# Reshaping a minibinder for a bacterial FMN reductase-like protein

The target was a bacterial NADPH-dependent FMN reductase-like domain-containing protein.

Target sequence: MKIIGIVGSLRKDSLHRKVFNQYKELAKEHFELIDGEIAEFPMYDGEHDDHPAVVTLAEQIRSADGVIFFSPEYNYSIPGSLKNALDALSRQNPQPFAGKPAAIVGASPGNAGTARMQYHLRQVGVFLDLHIMNKPEVMISGAFSKLQDDVIVDEQTVEFLGLHAKSFAEFVRRF

Starting minibinder: HSAAFRIAVKGLLELVKRIYEEGQYNYDDSDLASVFGFFAAAFQKKYGADSLTEGDKAELHPLFVDMYRNPDKYL

Structure prediction before any mutation:
């Protein structure tokens, strides 16, 4: 089972990159998590459908069994970089997201755990024809207080991420 | 001020740096109170329940807010 993970922050040492790296390890008994890179996507203008970064990720998604988004919440919403990638990928033919099972993973310093971003992303997922898993939801609150040496050490959070990976693998098998 | 208090001050400054590194420039007072609450709870779990008094927290909370809003003053 191969799953594409898309990190919504472009920083190489971002919180969501750290969550991705740890989730990849926690999920390895269930699936291979492959980095779906978006940093080289040009700003979507309808004139770059043949850009190698866009074409490459579209093909990776088509060949994968599912997608997981690892996204921060910028301004109560989806990061501009992630939304840009979704706009570009939606114009690829055949549409790479259509019929794919998906999940959303978010972490924030405060209480919200990216909850507002996740609702916006679920709305976009309707148009993309994604099957986004309803439960469990992953909204990690107080994220920086749960990290030590770039790894989540909070036992409840680590256990929950492992259970989420298992649940997602079971969800993917329905499709 | 105690040694634990001074460790907490350094921890709050590092927390502000991490929040800015994640692009979170527009936190309001409610957001900052939430983040401080998580910090204080984690600090007391690590260093003991008595490592920060309620008086310490009452002093540290506005300091954290000032660090977030005026990072150049502290860096």
């Amino acid at each position: 089972m191969k799953i594409i993970g898309i990190v919504g922050s472009l920083r190489k040492d971002s919180l969501h990159r750290k969550v991705f790296n740890q989730y990849k390890e926690l999920a390895k008994e269930h699936f291979e998590l492959i980095d779906g890179e978006i940093a080289e996507f040009p700003m979507y203008d309808g004139e770059h459908d043949d850009h190698p970064a866009v074409v490459t990720l579209a093909e990776q998604i088509r060949s994968a069994d599912g997608v997981i988004f690892f996204s921060p919440e910028y301004n109560y919403s989806i990061p501009g970089s992630l939304k840009n990638a979704l706009d570009a990928l939606s114009r690829q033919n055949p549409q790479p997201f259509a019929g794919k099972p998906a999940a959303i993973v978010g972490a924030s310093p405060g209480n919200a755990g990216t909850a507002r971003m996740q609702y916006h992303l679920r709305q976009v997922g309707v148009f993309l024809d994604l099957h986004i898993m309803n439960k469990p939801e992953v909204m990690i609150s107080g994220a920086f207080s749960k990290l030590q040496d770039d790894v989540i050490v909070d036992e409840q959070t680590v256990e929950f991420l492992g259970l989420h990976a298992k649940s997602f693998a079971e969800f993917v098998r329905r499709f | 001020h105690s040694a634990a208090f001074r460790i907490a001050v350094k921890g709050l400054l590092e927390l502000v740096k991490r929040i800015y590194e994640e692009g979170q420039y527009n936190y309001d007072d409610s957001d900052l109170a939430s983040v401080f609450g998580f910090f204080a709870a984690a600090f007391q779990k690590k260093y003991g329940a008595d490592s920060l008094t309620e008086g310490d927290k009452a002093e540290l909370h506005p300091l954290f807010v000032d660090m977030y809003r005026n990072p150049d003053k502290y860096l």

All structures here were predicted, and every change in binding was computed from them rather than measured.

## The first helix and its neighbors

The first mutant carried E22R, at a binder glutamate that lay against target S14, L15 and F144 and hydrogen-bonded to the backbone of that leucine. It scored far below the starting design, which remained the baseline, meaning the best design so far. The mutant could not be placed reliably on the target. Arginine probably could not replace glutamate as an acceptor for a backbone NH.

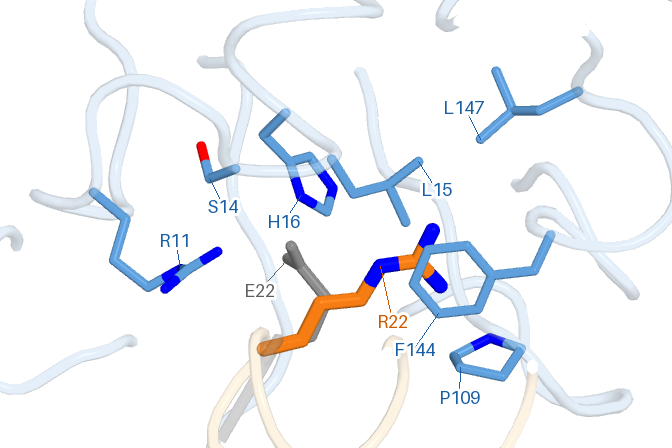
E22R laid onto the baseline pose, with the old side chain gray, the new one orange and target residues, including S14, L15 and F144, blue. Dashes in these pictures mark polar contacts in a single prediction; the text counts only contacts that most of the models share.

E22Q+V35L+F38H changed the same glutamate along with two residues of the second helix: V35, which touched target P109, and F38, which covered target G110, N111, S141 and G142. This combination also fell far below the baseline. It gave no dependable binding geometry, and the loss could not be assigned to any one swap.

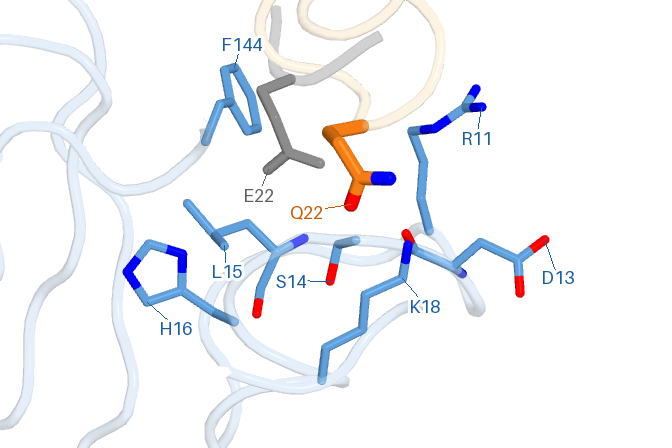
The E22Q swap near target S14, L15 and F144.

In R18W+Q24L+V35I, the original arginine rested on target F144, the glutamine hydrogen-bonded to the backbone of target E73, and the valine met target P109. The mutant scored above the baseline and replaced it. W18 and I35 kept their predecessors' partners, while L24 traded the hydrogen bond for contact with target Y74 and P109. Leucine plausibly suited those two rings, although this mutant alone could not show which swap helped.

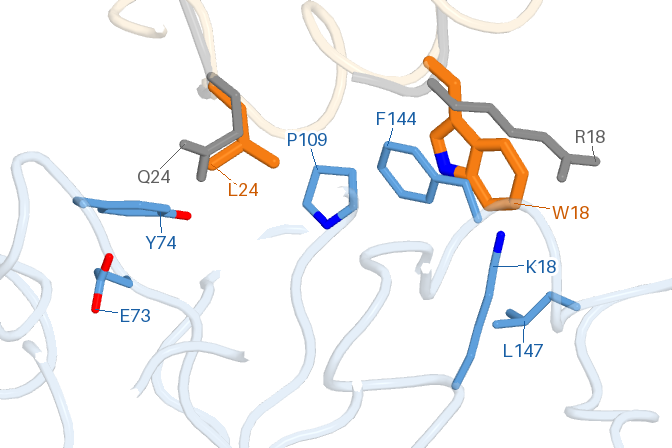
R18W and Q24L, with target E73, Y74, P109 and F144.

## The loop between the helices

Y27R replaced a binder tyrosine that leaned on target P109. The result came in above the baseline, so the swap was carried forward. R27 made no lasting contact with the target, and binder N26 lost its hydrogen bond to target N75. The contacts did not explain the gain.

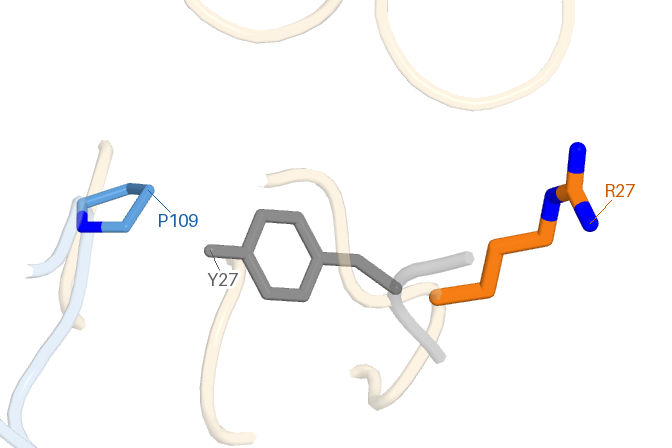
Y27R, shown with target P109.

## The contact faces of both helices

F38Q put an amide in place of the binder ring that now sat against target S141 and G142. It scored far below the baseline, and the prediction did not settle on a trustworthy complex. Glycine has no side chain, so a flat ring can lie close against its backbone, and a flexible polar group was probably a poor substitute.

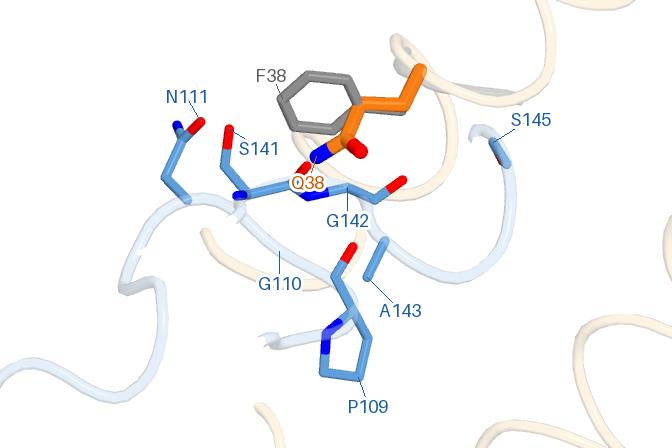
F38Q laid onto the baseline pose, near target G110, S141 and G142.

W18R returned the binder tryptophan on target F144 to the original arginine. Scoring above the baseline, this mutant became the new one, with Q24L, Y27R and V35I retained. R18 still touched F144, perhaps using its hydrocarbon stem while leaving its charged tip in water. The reversal suggested that the earlier triple mutant owed its gain to Q24L, V35I or both, and that R18W had merely traveled with them.

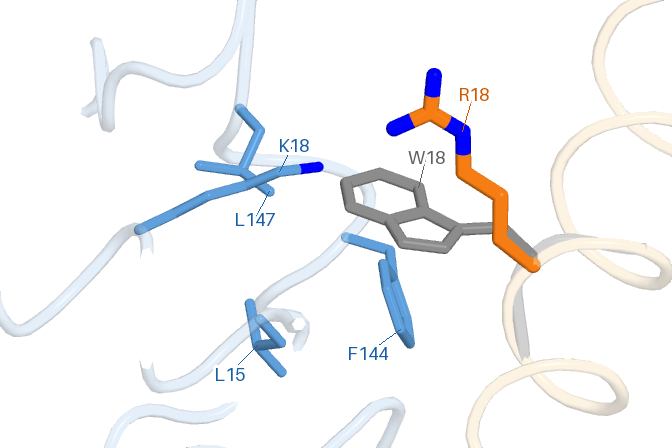
W18R beside target L15, K18, F144 and L147.

F38M exchanged the phenylalanine, which in this baseline spanned target G110, S141 and G142, for a flexible nonpolar chain. The mutant landed below the baseline. M38 reached G110 and G142 but not S141, and the backbone of binder F39 lost a hydrogen bond to target S145. Binder S34 gained a hydrogen bond to target N111, and binder I35 reached G110, but these apparently did not make up for the ring.

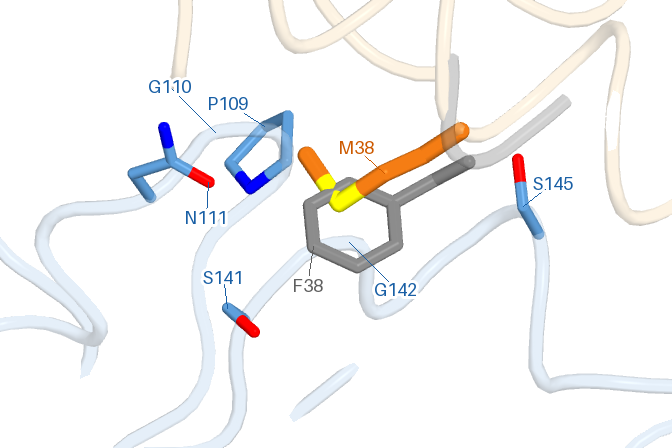
F38M among target G110, N111, S141 and G142.

## Around target P109 and F144

L15R+L24F+I35L altered three nonpolar binder residues. L15 had touched target F144, L24 had bridged target Y74, P109 and F144, and I35 had rested on P109. Together the swaps scored far below the baseline, leaving the binder's placement uncertain. A charge beside F144 or a poor fit around P109 could have been responsible, but the effects were not separable here.

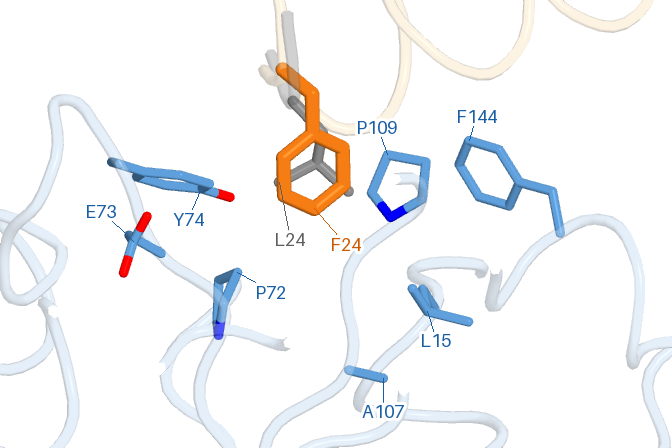
The L24F swap near target Y74, P109 and F144.

I35F, on its own, enlarged the binder side chain on target P109. It too ended far below the baseline. F35 touched both P109 and target G110, and the backbone of binder E21 gained a hydrogen bond to target R11. However, binder I19 parted from P109, L24 left target F144, and N26 lost its hydrogen bond to target Y76. The bulky ring seemed to have shifted its neighbors off their partners.

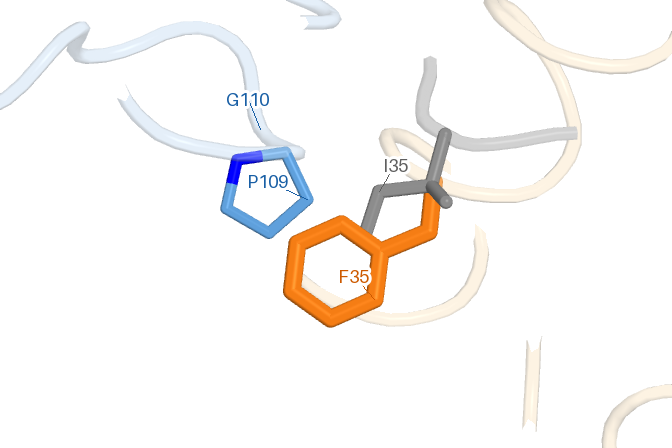
I35F with target P109 and G110.

## The patch around target G110 and G142

F38L placed a branched aliphatic side chain where the binder's ring had covered target G110, S141 and G142. This mutant scored below the baseline. Like methionine, leucine kept both glycines but missed S141, and the hydrogen bond from binder F39 to target S145 disappeared. Binder S34 gained contact with target N111, and binder K45 formed a salt bridge with target D154. Nonpolar character alone seemed to replace only part of what the ring supplied.

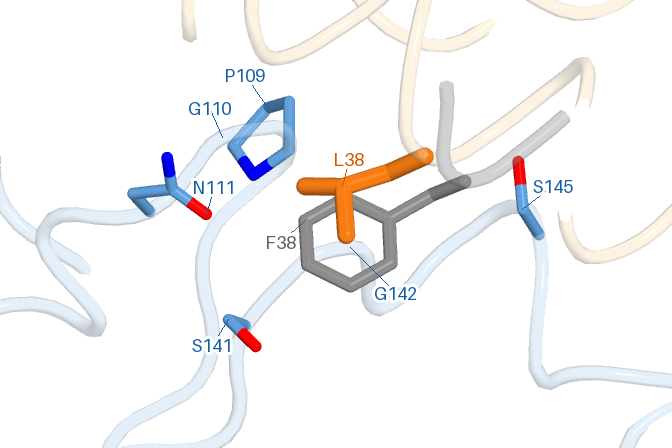
F38L near target G110, S141, G142 and S145.

F38Q then came up again, now in the baseline carrying R18, removing the same ring from target G110, S141 and G142. Once more it scored far below the baseline. This time the contacts could be read: Q38 touched all three residues and hydrogen-bonded to target N111 and the G142 backbone. Binder E21, S34 and K45 also gained polar contacts, but I19, L24 and N26 lost their links to target P109, Y74 and Y76, respectively. Polar groups must shed water to enter an interface, and the new bonds probably did not repay that cost and the lost contacts.

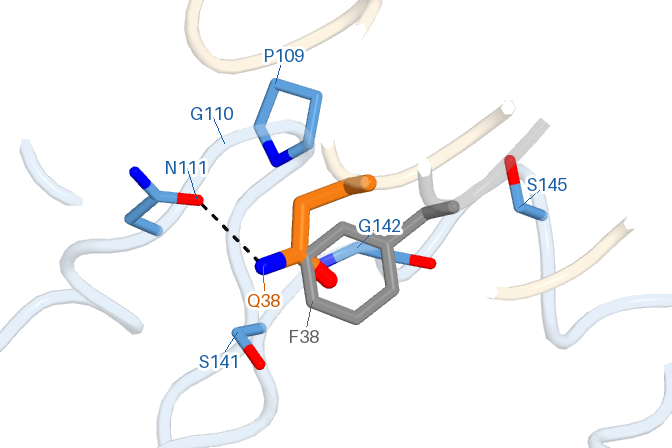
F38Q with target G110, N111, S141 and G142.

F38D substituted a short, charged side chain for the phenylalanine on that same patch. The outcome was far below the baseline, with no reliable arrangement of the two proteins. Aspartate likely covered too little surface and was costly to bury without a positive partner.

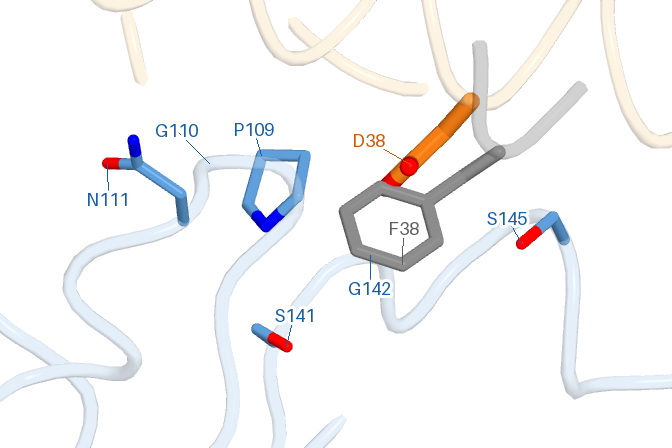
F38D beside target G110, S141 and G142.

## Helical side chains facing target F144 and P109

L15Y changed the binder leucine that touched target F144. It scored far below the baseline. Y15 kept that contact and extended to target S145, while the backbone of binder F39 lost its hydrogen bond to the same serine. The longer side chain may have crowded this part of the interface.

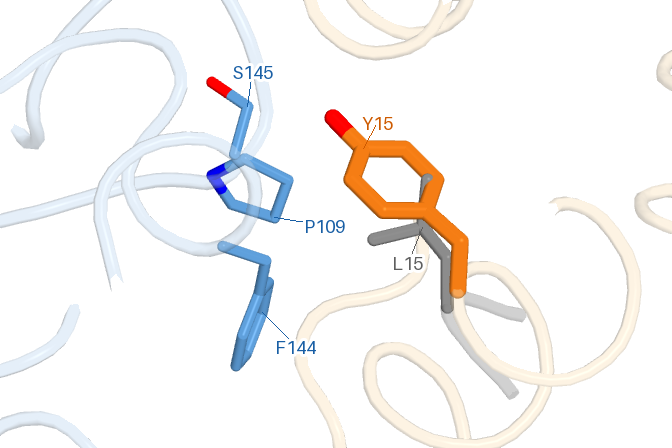
Binder swap L15Y with target P109, F144 and S145.

R18K exchanged the binder arginine on target F144 for another long, positive residue. The mutant scored about level with the baseline and was not kept. K18 still lay against F144, while binder S34 gained contact with target N111 and binder D31 lost its hydrogen bond to that residue's backbone. A hydrocarbon stem with a charged tip appeared to serve in either form.

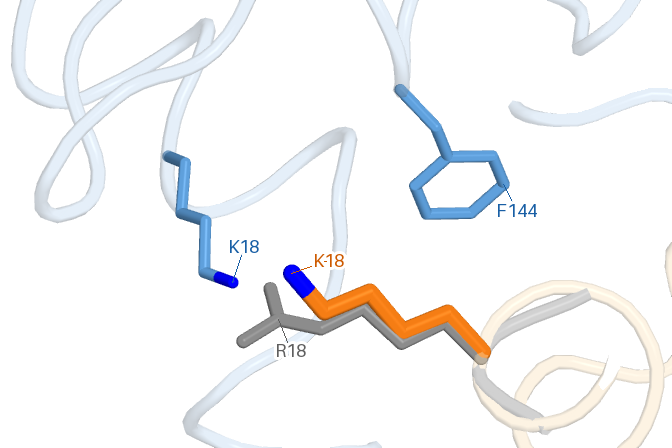
Binder swap R18K near target K18 and F144.

I35L replaced the binder isoleucine on target P109 with its isomer. The swap put the design far below the baseline. L35 touched P109 and target G110, and binder D31 lost its hydrogen bond to the target N111 backbone. Because the two side chains are the same size, shape was the likely cause: isoleucine and valine branch next to the backbone, whereas leucine and phenylalanine carry their bulk farther out.

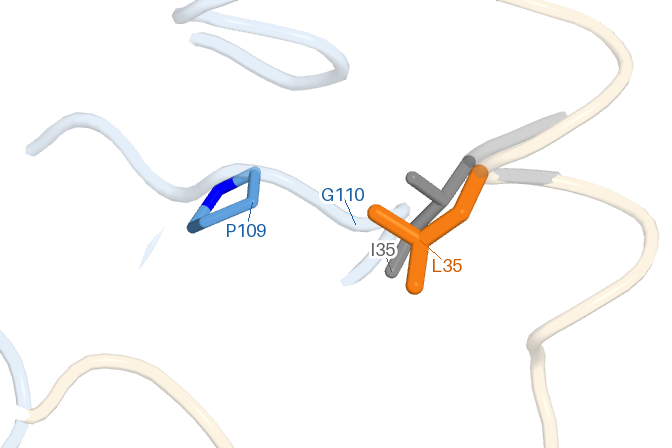
I35L beside target P109 and G110.

## The whole interface

The best design was Q24L+Y27R+V35I. It scored far above the starting minibinder, and its interface was predicted with confidence.

Final sequence: HSAAFRIAVKGLLELVKRIYEEGLYNRDDSDLASIFGFFAAAFQKKYGADSLTEGDKAELHPLFVDMYRNPDKYL

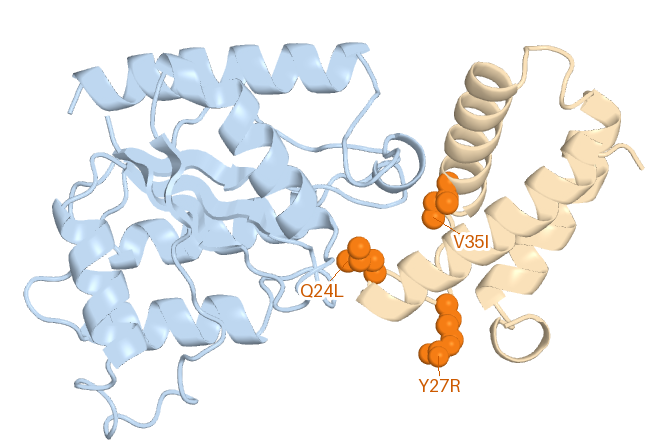
The final complex, with the target pale blue, the binder pale orange and the side chains that differ from the start as orange spheres.

The predictions favored closely fitted nonpolar side chains around target P109 and F144, supplied by binder L15, I19, L24 and I35, with L24 also reaching target Y74. Isoleucine was preferred at binder position 35, and phenylalanine at 38 over target G110, S141 and G142. Binder position 18 accepted arginine or lysine, and 27 did better as arginine than as tyrosine, for reasons the contacts left open.

Around this core, the favored design kept E22 hydrogen-bonded to the backbone of target L15. Further hydrogen bonds joined binder N26 to target Y76, binder D31 and S34 to target N111, and the binder F39 backbone to target S145.

On the binder, the predictions disfavored arginine at 22, tyrosine at 15, tryptophan at 18, and leucine or phenylalanine at 35. At 38, aliphatic replacements weakened predicted binding, and polar or charged ones weakened it far more, even when they added hydrogen bonds.